The target is a pyridoxamine 5'-phosphate oxidase N-terminal domain-containing protein from the Parcubacteria group.

Target sequence: MNPKILAFLEKERVCVLSGIIPKGGSHSSTVHYSHGVNPLRFFFQTWDESMKVEALQKGTDKRASVVVGFSEQDNLTLQMRGALRVVSSPEELEAVYKIHFKKHPFAEKYKNEHTVVIEFTPTWWRYTDFNTTPETIIDME

Starting binder sequence: ERREIMTLDDYLAAWDAIEAEAEARLDDPELGEDDPIEVLMPMDSTSFVDENGRLMVEVLFGEIKLTKN

All structures and effects described here are computed predictions, and none has been measured experimentally.

The first variant carries T46Y in strand 2 of the binder, where threonine rests against target H27. What T46Y produces is weaker predicted binding. The tyrosine still meets H27 but finds no new partner, suggesting that its ring adds bulk the site cannot use. The starting design remains the parent sequence.

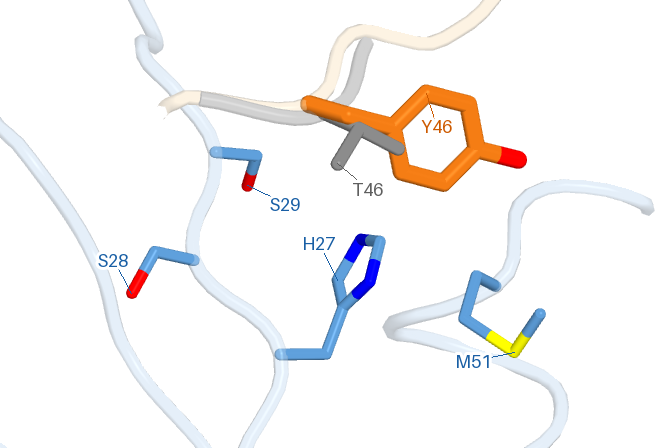
T46Y beside target H27, S28, S29 and M51, with the old side chain gray, the new one orange and target residues blue. These views use one predicted model apiece and draw its polar contacts as dashes; the discussion ignores those that don't recur across predictions.

E19W replaces a helix 1 glutamate that lies against target F106. The net result is poorer predicted binding, and E19 is retained. The tryptophan reaches target F106, K109 and Y110, while binder W15 gains contact with F106 and binder A22 loses it. The large ring may disturb the seating of the helix, offsetting its wider reach.

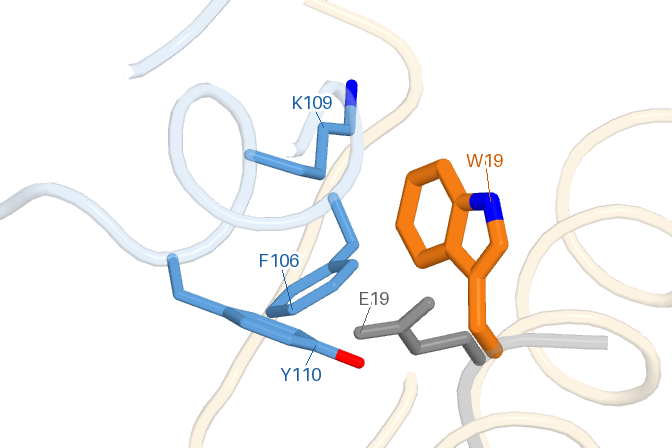
E19W with target F106, K109 and Y110.

L12H changes the helix 1 leucine that contacts target V14. With L12H included, the binder is expected to track the parent sequence closely, and the substitution is not adopted. Histidine preserves the V14 contact. Binder Y11 picks up target H32, but the salt bridge from binder D16 to target R13 disappears, and these changes may roughly cancel.

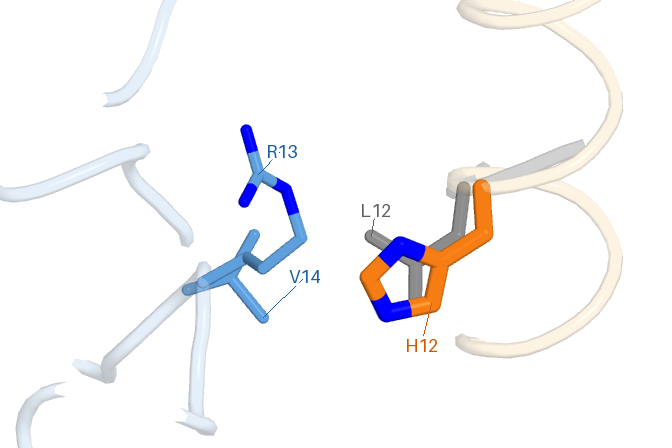
L12H with target R13 and V14.

L8V shortens a helix 1 side chain that sits against target F70. After L8V, the binder is predicted to bind more tightly, and this variant becomes the parent sequence. Valine still touches F70, and binder L12 now also reaches target R13. The smaller hydrophobic residue may let this end of the helix settle closer to the target.

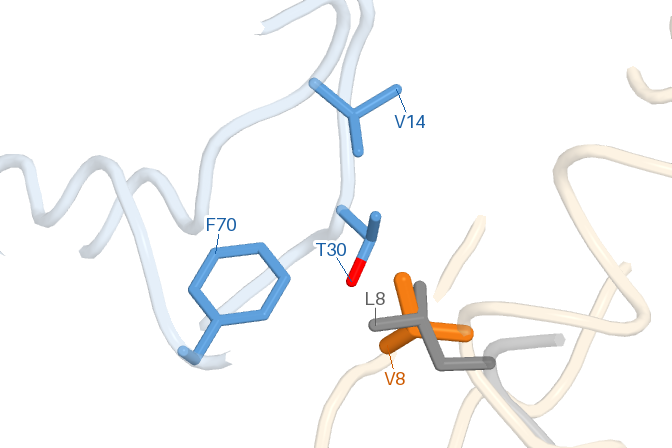
L8V with target V14, T30 and F70.

The next variant combines E19D, M41Q, D44E and S47P. Binder E19 contacts target F106, and the other positions lie in strand 2. There, M41 contacts target Y110, while D44 touches target S50, hydrogen-bonds to the M51 backbone and forms a salt bridge with K52. Binder S47 lies along target S28 and S29, pairing its backbone with S28 and hydrogen-bonding to T30. What the set produces is much weaker predicted binding, and it is discarded. No reliable binding mode emerges. Proline lacks the amide hydrogen used in strand pairing, making S47P a plausible cause, although its effect is not isolated.

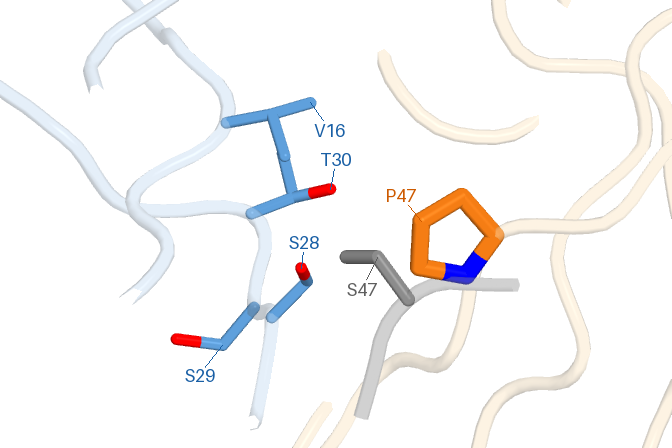
S47P with target V16, S28, S29 and T30.

M41E alone alters the strand 2 methionine that contacts target Y110. The predicted consequence is far poorer binding, so M41 stays. The variant cannot be placed on the target with confidence. Methionine offers a flexible, nonpolar surface to the tyrosine ring, whereas a carboxylate would probably be costly to shield from water there.

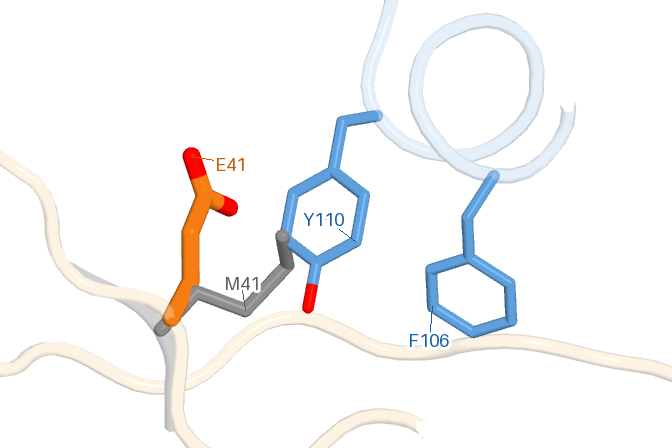
M41E with target F106 and Y110.

T46I replaces the strand 2 threonine next to target H27. As long as T46I is present, the binder is expected to fall far short of the parent sequence, which is kept. The modelled complex is too uncertain to assign contacts. Isoleucine retains threonine's β-branching but is larger and has no hydroxyl. Together with T46Y, this suggests a preference for a small, polar side chain.

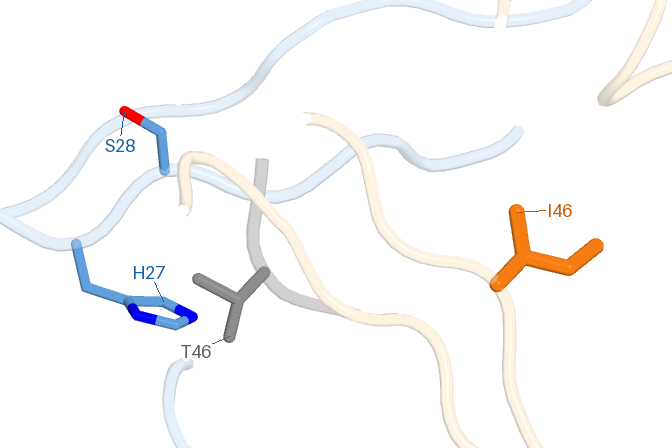
T46I, laid onto the parent's pose, with target H27 and S28.

S45V affects a strand 2 serine that hydrogen-bonds through its backbone to target H27 and also bonds to the backbone of target T30. After S45V, the binder is predicted to bind much more loosely, and the substitution is dropped. Valine only grazes target residues H27 through T30. Binder L12, V57 and L60 also lose their contacts with target R13, T30 and W47, respectively. The hydroxyl, which valine lacks, probably anchors the strand to the target backbone.

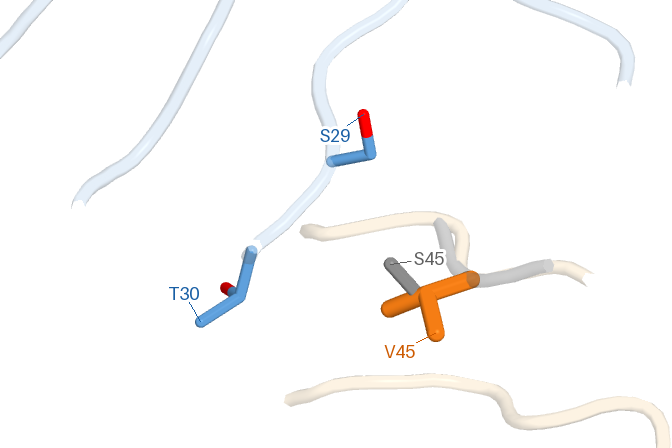
S45V with target S29 and T30.

L12F, W15F, L55E and L66H are introduced together. In helix 1, L12 contacts target R13 and V14, and W15 contacts target H32 and Y110. In strand 3, L55 meets target F70, and L66 lies by target Y110. What this combination yields is a large predicted loss of binding, leaving the parent sequence unchanged. No dependable complex is obtained. Reshaping two hydrophobic residues while making two others polar may erode the nonpolar interface, but the individual contributions are unknown.

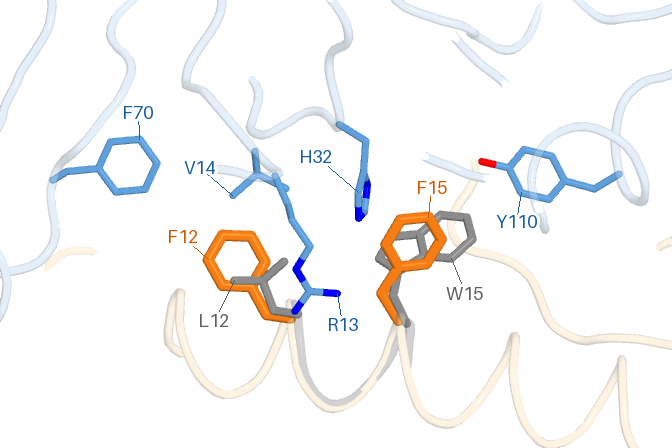
L12F and W15F, laid onto the parent's pose, with target R13, V14, H32, F70 and Y110.

Another variant joins E19D, A22V and E23Q in helix 1 with R54K in strand 3. The three helix positions adjoin target F106, whereas R54 has no persistent target contact. The overall result is improved predicted binding, and all four substitutions enter the parent sequence. D19, V22 and Q23 each touch F106, while K54 still has no stable partner on the target. D19 adds a hydrogen bond to target Y110, and V22 packs against the same residue. A shorter acid and a slightly larger hydrophobic group may fit this aromatic pair better, although no substitution can be credited individually.

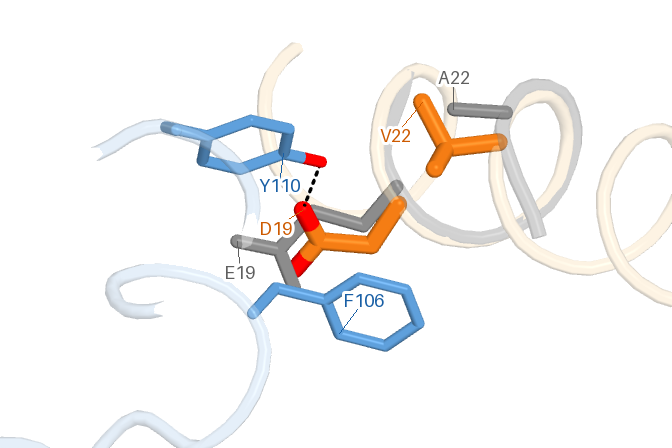
A22V and E19D with target F106 and Y110.

S45T adds a methyl group to the strand 2 serine that hydrogen-bonds with target H27 and T30. With S45T included, the binder is expected to outbind the parent sequence, and the substitution is carried forward. Both hydrogen bonds persist, so the contacts alone do not explain the gain. β-Branching may steady the strand. Threonine and valine are nearly the same shape, so the contrast with S45V points to the hydroxyl as the key feature.

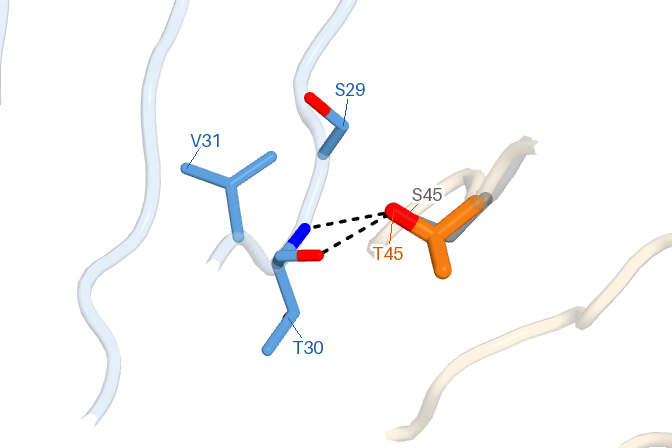
S45T with target S29, T30 and V31.

L12F, D16M, M41K and T46L form the next variant. Binder L12 contacts target R13 and V14, D16 forms a salt bridge with R13, and M41 and T46 meet target Y110 and H27, respectively. After these substitutions, predicted binding is far weaker, and none is kept. The binder's position on the target is unresolved. D16M removes the charge needed for the salt bridge, while M41K and T46L resemble earlier unfavorable changes, so several causes are possible.

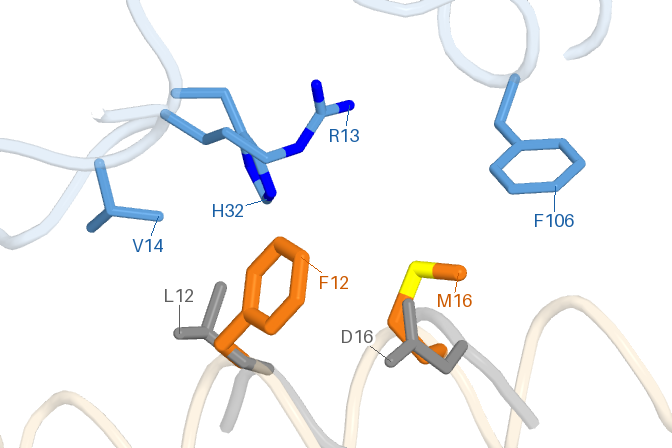
L12F and D16M with target R13, V14, H32 and F106.

S47D changes the strand 2 serine that pairs with the target S28 backbone, touches S28 and S29, and hydrogen-bonds to T30. What S47D produces is essentially unaltered predicted binding, and S47 is retained. Aspartate maintains these interactions and also packs against T30, suggesting that another short, polar residue can serve here. Elsewhere, binder D19 gains a salt bridge to target K109 and packing against Y110, while target F106 exchanges contact with binder Q23 for binder W15, to no net benefit.

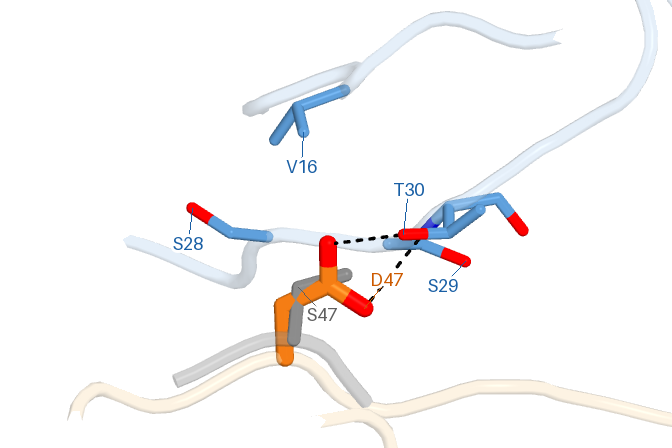
S47D with target V16, S28, S29 and T30.

L12H, D19Y, Q23R and L26F all fall in helix 1. Binder L12 touches target R13 and V14, D19 and Q23 touch target F106, D19 hydrogen-bonds to target Y110, and L26 contacts target K109. The net prediction is much poorer binding, and the set is rejected. No credible bound arrangement is found. L12H alone had little effect in an earlier parent, so crowding by the three larger side chains is the likelier explanation, though unproven.

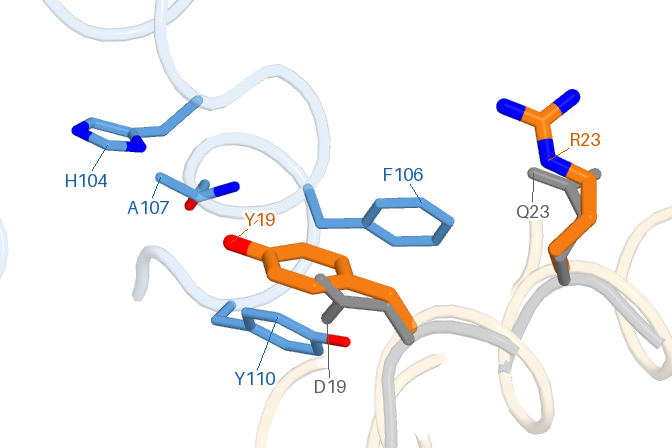
D19Y and Q23R, laid onto the parent's pose, with target H104, F106, A107 and Y110.

D19E, S47T, V49I and I64V are each conservative in chemistry. Binder D19 contacts target F106 and hydrogen-bonds to Y110, and S47 engages target S28 through T30. V49 in strand 2 has no lasting target contact, and I64 in strand 3 touches target Y110. With this set, the binder is expected to underperform the parent sequence, which stands. T47 keeps the hydrogen bonds and reaches target V16, I49 remains unengaged, and binder K68 gains a backbone hydrogen bond to target K109. However, E19 loses the Y110 hydrogen bond, V64 scarcely reaches that ring, and binder V22 no longer packs against it. This loosening around Y110 plausibly outweighs the gains.

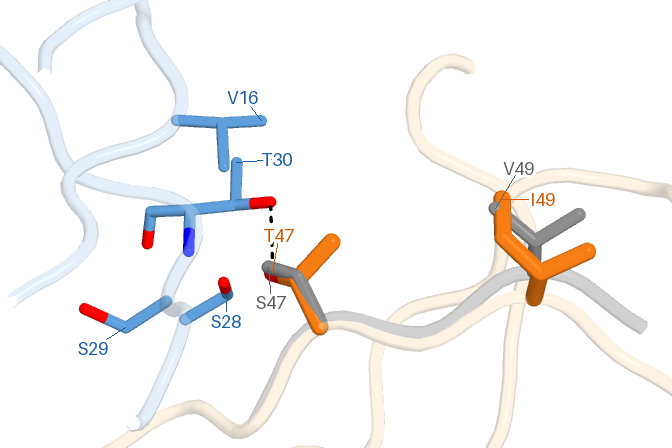
S47T and V49I with target V16, S28, S29 and T30.

L66Q replaces the strand 3 leucine that rests against target K109 and Y110. After L66Q, the binder is predicted to bind far more loosely, and L66 is kept. Glutamine still touches Y110 and hydrogen-bonds to the K109 backbone. Binder D19 and Q23 also form polar contacts with K109, while W15 replaces Q23 against target F106. These additions apparently cannot compensate for the loss of leucine's hydrophobic surface.

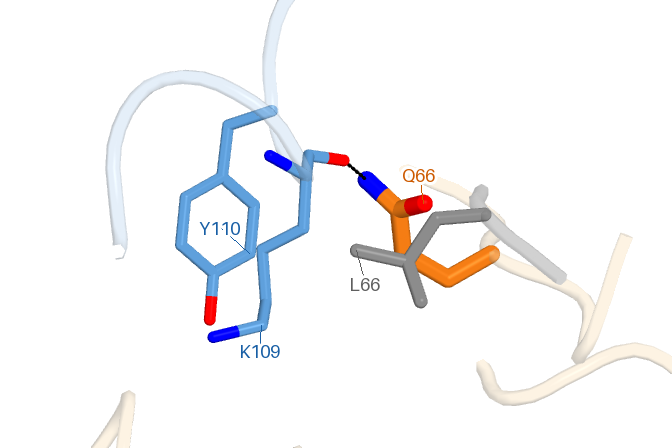
L66Q with target K109 and Y110.

The best design overall is the S45T variant, which also carries L8V, E19D, A22V, E23Q and R54K. It is predicted to bind far better than the starting design, with a confidently modelled interface.

Final binder sequence: ERREIMTVDDYLAAWDAIDAEVQARLDDPELGEDDPIEVLMPMDTTSFVDENGKLMVEVLFGEIKLTKN

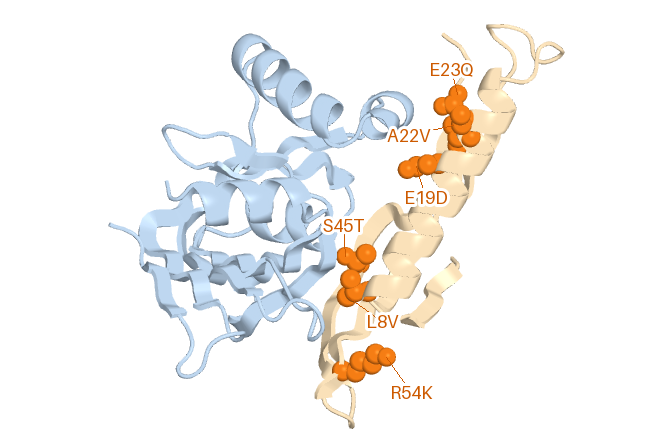
The final complex, with the target pale blue, the binder pale orange and side chains that differ from the start as orange spheres.

Against this target, the predictions favor a binder strand with short, polar side chains along target H27 through T30. Position 45 needs a hydroxyl, preferably threonine's, position 46 favors threonine, and position 47 accepts serine or aspartate. Around target F106, K109 and Y110, they favor nonpolar M41 and L66, with D19, V22 and I64 supported only as parts of combined variants. Valine is preferred to leucine at binder position 8. Binder W15 against target H32 and Y110, and the salt bridges from binder D16 and D44 to target R13 and K52, are present in the best design but are not tested individually. The predictions argue against bulky residues at binder positions 19 and 46, loss of the hydroxyl at 45, a charge at 41 and a polar residue at 66, even when the replacement makes additional contacts.